The target is a serine protease from Blastocatellia, or possibly one domain of it, and the binder is a 94-residue helical minibinder.

Target sequence: MVAIATYDADGEALMTGSGFFVRQGQVVTNLHVIRGAQRCEIKTLDGKGKVFPVTGTIAVDEESDLALTRKRHL

Starting binder: SARIRRDFRLGRLGMKLDDLRRAGEAKGGRYDVPAEVKTVNQILPLITVTPDHLEPYKFLLFVMRAVNESYPNDKKVRGFIAEFEAKIAAIEAQ

Predicted complex (target, then binder):
Amino acid sequence: MVAIATYDADGEALMTGSGFFVRQGQVVTNLHVIRGAQRCEIKTLDGKGKVFPVTGTIAVDEESDLALTRKRHL
Amino acid sequence: SARIRRDFRLGRLGMKLDDLRRAGEAKGGRYDVPAEVKTVNQILPLITVTPDHLEPYKFLLFVMRAVNESYPNDKKVRGFIAEFEAKIAAIEAQ
């Protein structure tokens, strides 16, 4: 499980939500959490608190309110 | 596509299981019958798309047994316990 935090273009916090890794570097979350955000961050909940920017959206399903996102890696 | 739909169902399953876990933690391990039964009913259709059915069923069984300790005569909860025990046994026999 991960926490999702989103921000607008002015750097102001918009929303928080939950996400689930379906594979390395890819997280499913609710579409309404990420919609309209300028920037999204994924924070692990394992006490290390690592923060990874989301680099893109692979797929969305508006009817189910879901998005598949890719986090930064290299 | 079928892979993306599977990814979405897997992600929804994981988020729903975590909702159930956090609800139990917030209540000090005491679960509400109406809320937890509703959440279990939302989880069950999602399990069939996972590659490993065993761990979700073990967790659901744990939750239903905890509910049963507080509400031992609830027929829906007893029905779920029997169902999950049978599914776990069937999976482990493979």

The site lies mostly on the target's β-strands. It takes in the aromatic pair F20 and F21, the hydrophobic V22, V28, L66 and L68, and the stretch from I58 to D61, along with the positively charged R23 and the loop residues M1 and Q24. All the structures here are computed, and every verdict on binding is a prediction drawn from a modeled interface, not a measurement.

Round 1 applies D7N+F8W+D18E to the starting design, and the predicted binding verdict is unfavorable. All three mutations sit in the binder's first helix. Neither the starting design nor this variant can be placed reliably on the target, so there are no contacts to explain the drop. The start remains the best design so far.

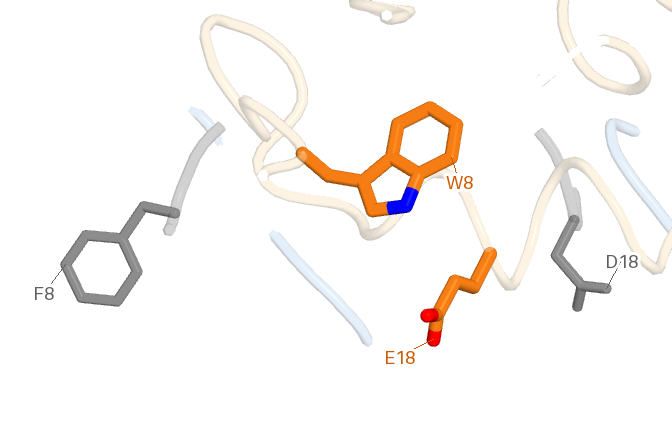
F8W and D18E, with the old binder overlaid on the new pose, old side chains in gray and new ones in orange; target residues, blue in these close-ups, are too distant to appear. Throughout, dashed lines are the polar contacts of just the one model drawn; some don't hold up in repeat predictions, and the text doesn't count them.

Following F80H in round 2, predicted binding is greatly enhanced. The binder now settles into a definite pose, yet its H80, in helix 4, makes no lasting contact with the target. Swapping phenylalanine for the more polar histidine may change how the binder's own helices fit together, but the contacts don't reveal the cause. F80H is carried forward.

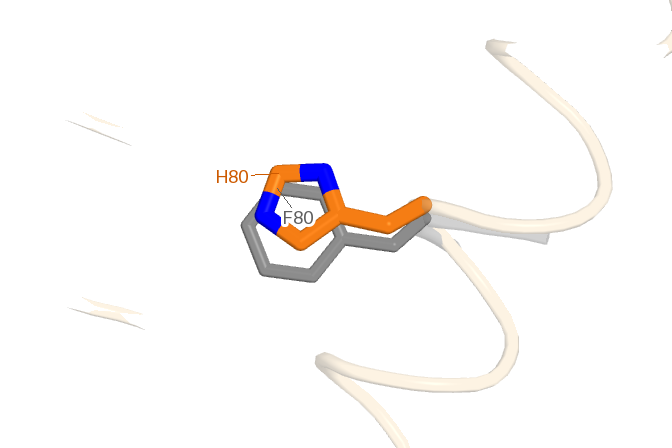
F80H, with the old binder overlaid on the new pose and no target residue near enough to draw.

Round 3 brings D7A+D18N, which is predicted to be affinity-neutral. The binder's D7 lies against the target's V22 and forms a salt bridge, a pairing of opposite charges, with its R23. Alanine gives that up and touches the target's L68 instead, while binder position 18 keeps its contact with the target's M1. The salt bridge looks replaceable, unless D18N is masking its loss. Neither mutation is kept.

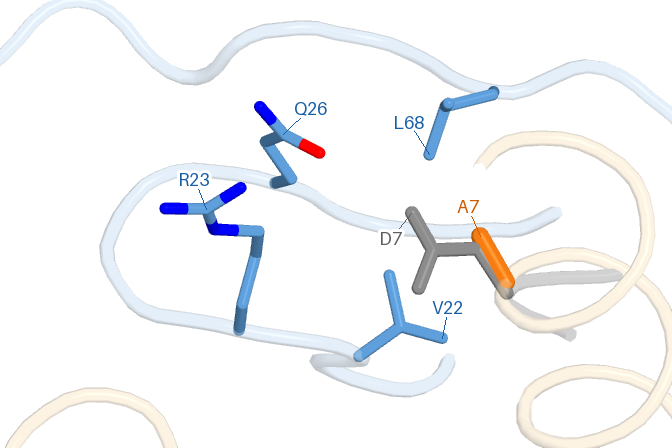
D7A beside the target's V22, R23, Q26 and L68.

The D7W+R12S+P51W form of the binder, in round 4, is predicted to grip the target far less tightly. It no longer docks in any dependable way. Beforehand, the binder's R12 only grazes the target's L66 and its loop residue P51 has no stable partner, whereas D7 sits right in the interface. A bulky tryptophan at position 7 is therefore a plausible culprit, though it is not tested alone.

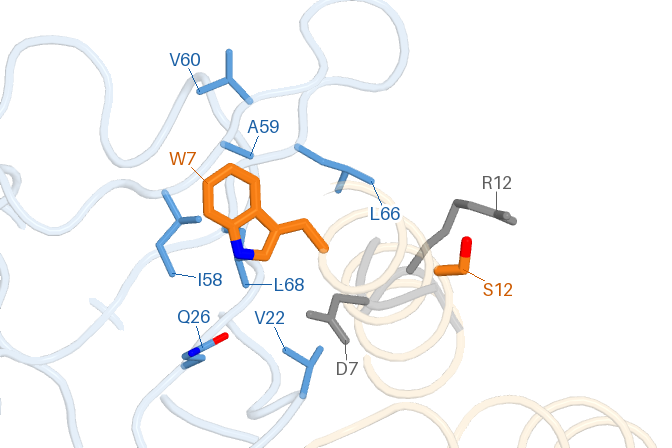
D7W and R12S overlaid on the earlier design's pose, near target residues including V22, Q26, L66 and L68.

When K27Q+P56A is introduced in round 5, the predicted verdict is improvement. Binder position 27 stays clear of the target, and position 56, in helix 3, rests against the target's F20 as either proline or alanine. The gains appear elsewhere: the binder's D7 fits more closely against the target's R23, and its D52 hydrogen-bonds to the backbone of the target's Q24. Replacing a rigid proline might let the neighboring loop settle, but either mutation could be responsible. Both join the best design so far.

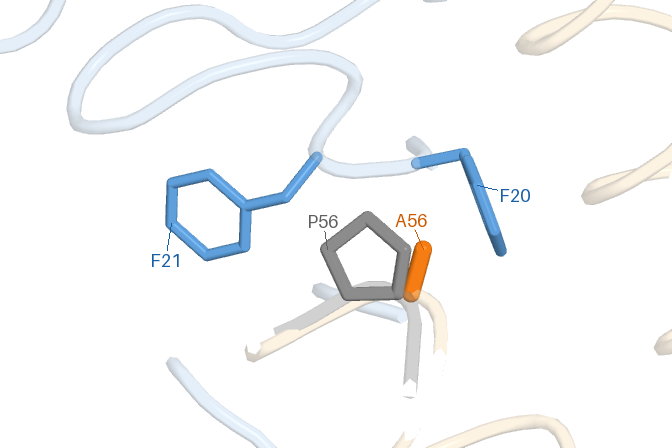
P56A next to the target's F20 and F21.

In round 6, R9K+G14Q+D18N probably enhances recognition of the target, according to the model. Glycine at binder position 14 only brushes the target's M1 and F20. Glutamine reaches across the gap, lying against F20 and hydrogen-bonding to the backbone of the target's F21. Its length and amide tip suit a strand that offers both an aromatic ring and an available backbone group.

The binder's N18 adds F20 to its contact with M1, and its M15 picks up the target's F20, N30 and L66, although the binder's F8, L10 and H53 each give up a contact. K9 stays out of the interface. G14Q is the most visible change, but the credit is shared, and all three are carried forward.

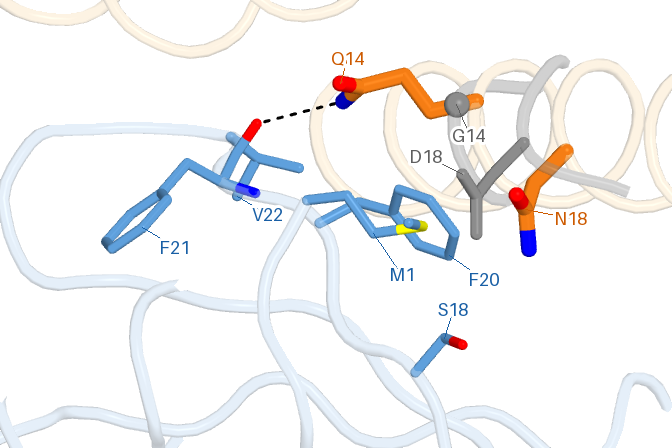
G14Q and D18N with the target's M1, S18, F20, F21 and V22.

For G11N+P51L in round 7, the predicted verdict is strongly unfavorable. The binder's G11 sits just off the target's F20, V22 and V28. Asparagine puts a polar side chain into that greasy space, against V28, and the binder's M15 loses the target's T29 and N30, as if the helix had been nudged aside. Leucine at binder position 51 also drops the proline's contact with the target's Q24. Either change could do harm, and both are discarded.

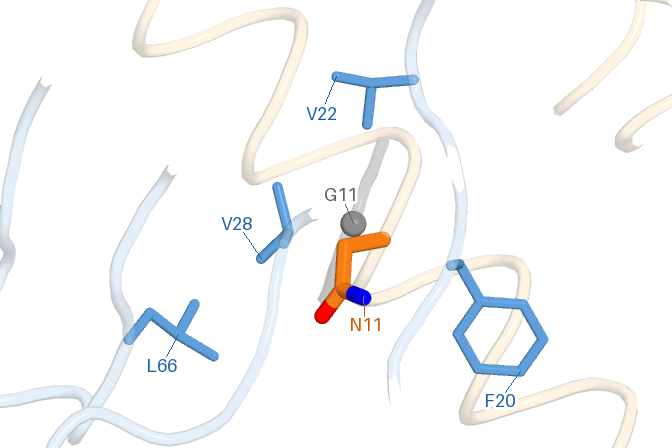
G11N facing the target's F20, V22, V28 and L66.

After F8L in round 8, predicted binding is essentially unaltered. The binder's F8 spreads over the target's A59 to D61 and L66 to L68, while leucine makes only light contact with D61, L66 and L68. The binder's R12 moves onto L66, which may compensate, and its P51 lets go of the target's Q24. A smaller hydrophobic residue evidently serves here too, but with no gain, F8 stays.

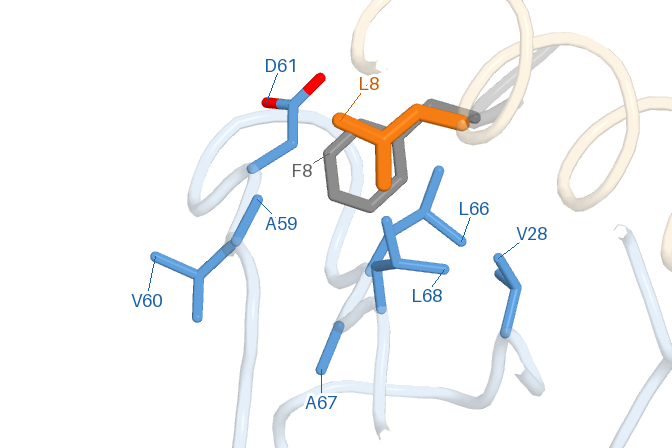
F8L among the target's V28, A59 to D61 and L66 to L68.

Round 9 is R3Q, a mutation predicted to be neutral for affinity. The binder's R3 lies against the target's R23, putting like charges close together. Glutamine keeps the contact and replaces the repulsion with a hydrogen bond. That sounds helpful, but charges near the edge of an interface can be screened by water, which may be why it matters so little. R3 is retained.

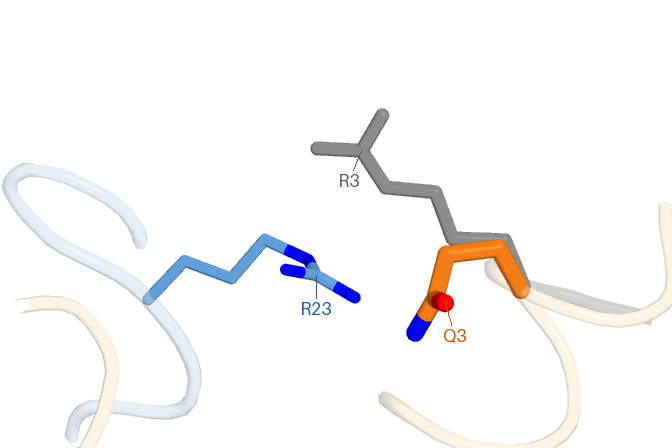
R3Q alongside the target's R23.

In round 10, the F8N+L10F+F59I binder is expected to hold the target much more weakly. Its pose becomes uncertain, and three hydrophobic contacts have been altered at once. The binder's F8 turns small and polar, its L10 grows bulkier where it met the target's V22, and its F59 loses the ring that lay against the target's M1 and F20. Since leucine is tolerated at position 8, polarity there is a reasonable suspect, though the other two mutations may contribute.

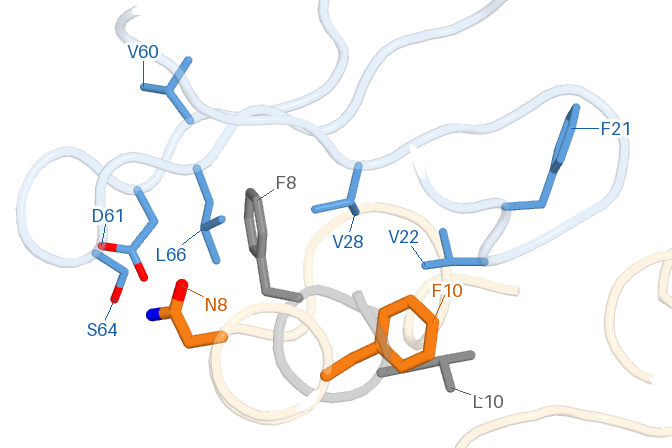
F8N and L10F overlaid on the earlier design's pose, near target residues including V22, V28, D61 and L66.

With R6F+D7E+G11S in round 11, the forecast is a large impairment. Binder position 6 has no steady partner before or after. E7 still touches the target's V22 and R23 but no longer forms the salt bridge. S11 presses on the target's V28, and the binder's Q14 loses its hydrogen bond to the target's F21 backbone. Because round 3 sheds the salt bridge without a net penalty, suspicion falls on position 11, where even serine may keep the helix from seating closely.

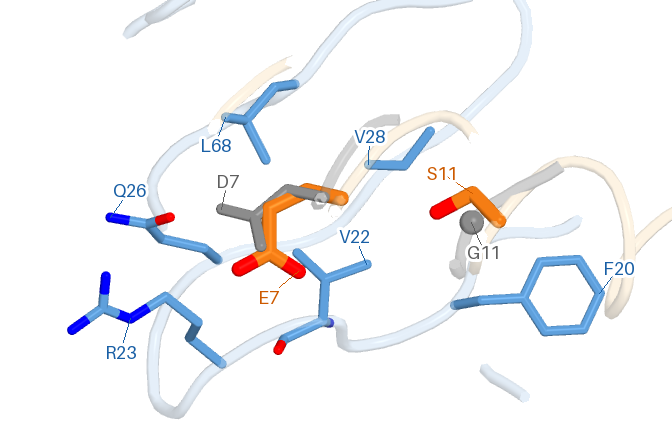
D7E and G11S with the target's F20, V22, R23, Q26, V28 and L68.

The model suggests that round 12's D7S+Q14G+A90E impairs recognition. Serine at binder position 7 trades the target's R23 for L68 while keeping V22, and E90, in helix 4, is away from the interface. Returning position 14 to glycine removes the hydrogen bond to the target's F21 and most of the contact with F20. The binder's M15 also slips off the target's F20, N30 and L66, undoing much of what round 6 gained.

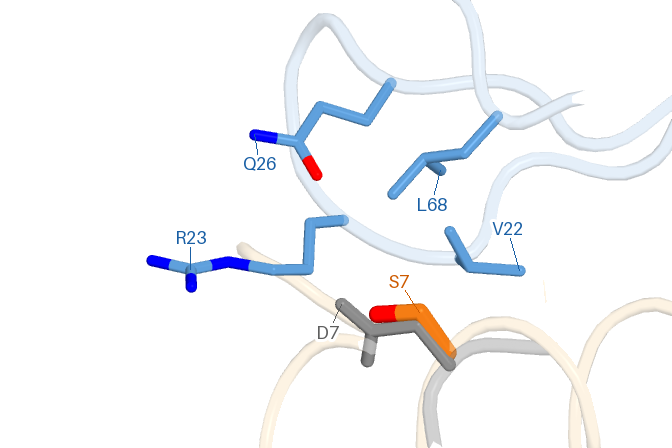
D7S near the target's V22, R23, Q26 and L68.

Looking at R6L+D52N+E55D in round 13, the computed verdict is unfavorable. The binder's D52 holds the target in two ways, with a salt bridge to R23 and a hydrogen bond to the Q24 backbone. Uncharged asparagine loses both and merely skims Q24. Binder position 55 still meets the target's F21, and position 6 remains out of contact, so the lost charge at 52 is the likeliest explanation.

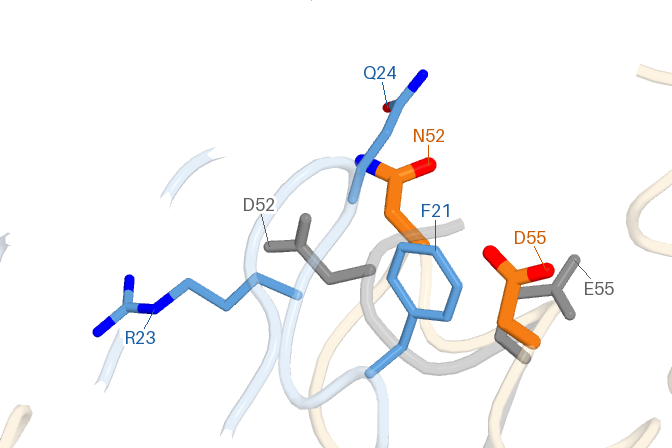
D52N and E55D beside the target's F21, R23 and Q24.

Following R6D+R22K+A35K in round 14, modeled binding is about the same. None of these binder positions contacts the target consistently, which probably explains why even a charge reversal is tolerated. The binder's H53 gains a hydrogen bond to the backbone of the target's V22, to no clear benefit. The best design so far is unchanged.

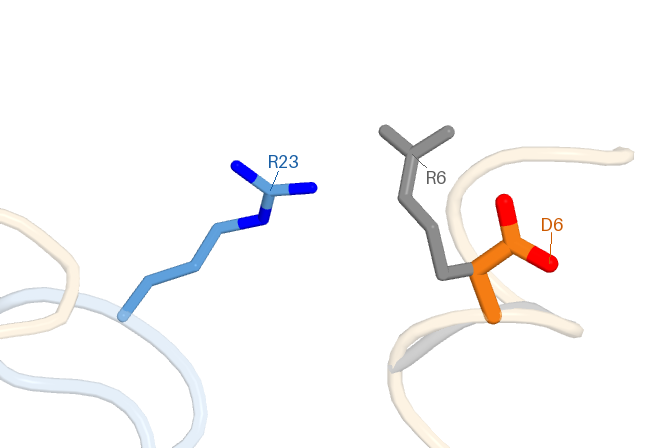
R6D and the target's R23.

Round 15 tests F59Y, and the prediction is affinity-neutral. Tyrosine in the binder's helix 3 lies against the target's M1 and F20 just as phenylalanine does. The shared ring seems to do the work, with the added hydroxyl finding no hydrogen-bond partner on the target. F59 stays.

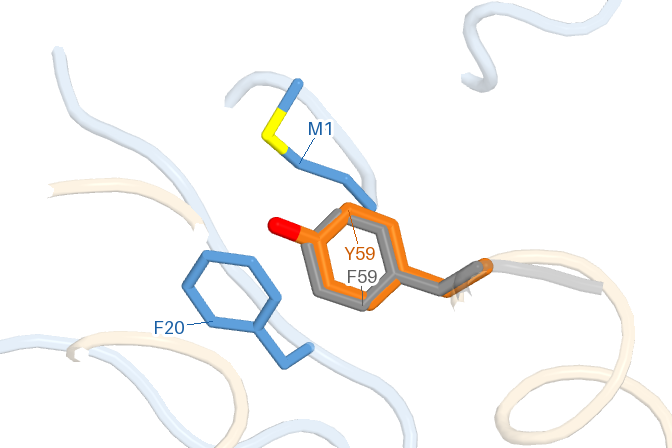
F59Y against the target's M1 and F20.

The F8Y+D52N form in round 16 is predicted to grip far less tightly. The binder's Y8 hydrogen-bonds to the backbone of the target's A59 and V60, but no longer nestles against V60 and A67. N52 keeps the hydrogen bond to the target's Q24 this time and again loses R23. The drop is larger than with D52N in round 13, hinting that a hydroxyl suits this largely hydrophobic patch poorly, even with new hydrogen bonds. The two effects can't be cleanly separated.

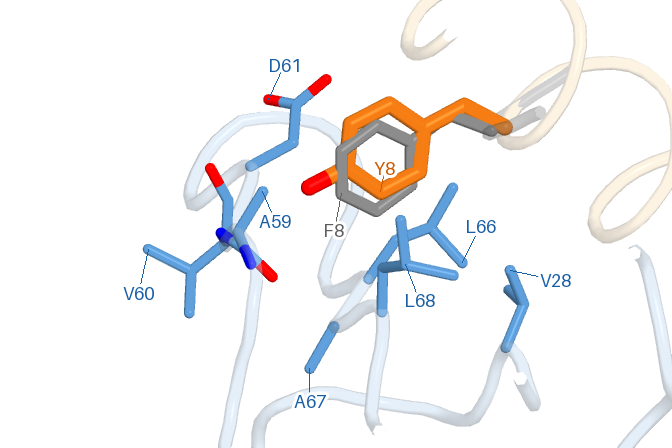
F8Y among the target's V28, A59 to D61 and L66 to L68.

If D7A+Q14G is introduced, as in round 17, the expected result is impairment. The binder's A7 leaves the target's R23 and touches V22 and L68. G14 cannot bond to the target's F21 as the glutamine does, and the binder's M15 loses the target's F20 and N30. D7A was part of a neutral pair in round 3, while Q14G also features in round 12's decline, so the evidence points toward the glutamine.

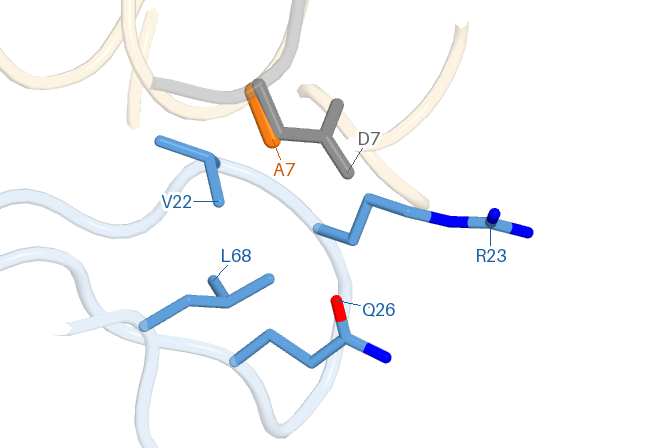
D7A with the target's V22, R23, Q26 and L68.

Per the model, R3Q+P51K+A56P in round 18 probably weakens recognition. R3Q is neutral alone, which directs attention to the other two. The binder's K51 loses the target's Q24, and the restored P56 sits more firmly against the target's F21. Between them, the binder's D52 loses both its salt bridge to the target's R23 and its hydrogen bond to Q24, while its H53 moves onto F21 and R23. Moving the prolines seems to reshape the loop, and the variant is set aside.

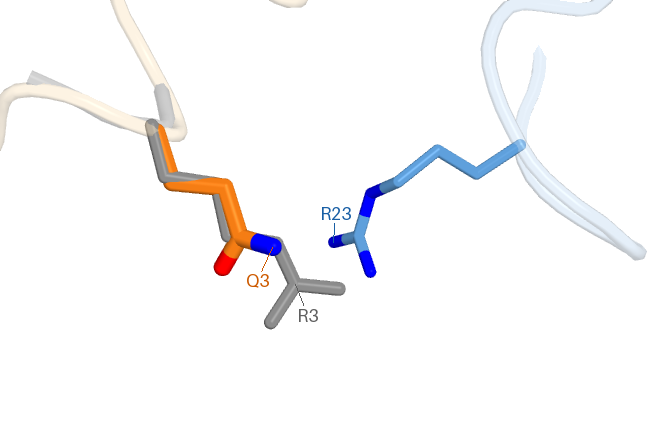
R3Q next to the target's R23.

The best design overall is the one from round 6, carrying R9K+G14Q+D18N+K27Q+P56A+F80H. It is predicted to bind far better than the start, and its interface is modeled with confidence.

Final binder: SARIRRDFKLGRLQMKLNDLRRAGEAQGGRYDVPAEVKTVNQILPLITVTPDHLEAYKFLLFVMRAVNESYPNDKKVRGHIAEFEAKIAAIEAQ

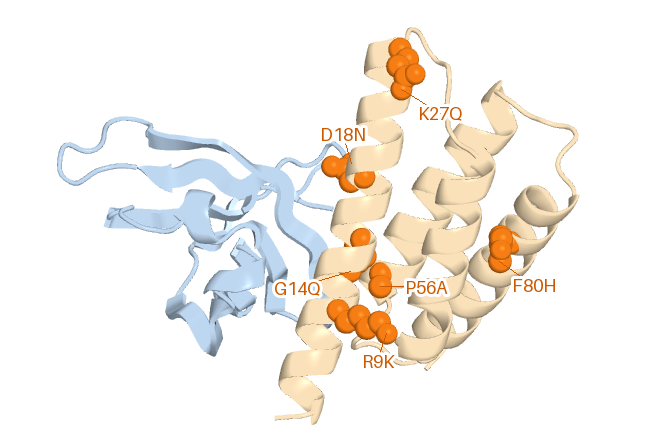
The whole final complex, with the target in pale blue, the binder in pale orange and side chains that differ from the start as orange spheres.

The predictions favor a binder that lays its first helix closely across the target's strands. At binder position 8, the patch around the target's A59 and L66 takes a hydrophobic side chain, phenylalanine or leucine. Position 11 is best left as glycine, facing the target's V28. Position 14 favors glutamine, which reaches the target's F21 backbone and, with the binder's M15, N18 and an aromatic residue at 59, surrounds the target's F20.

At the target's R23 and Q24, the predictions favor aspartate at binder position 52, with proline at 51 and alanine at 56. That salt bridge appears to matter more than the one from the binder's D7. Histidine at binder position 80 is worth keeping too, though it apparently acts from outside the interface. The changes to avoid, all inferred from combined mutations, are polar groups at binder position 8, added side chains at 11, great bulk at 7, glycine at 14 and loss of the negative charge at 52.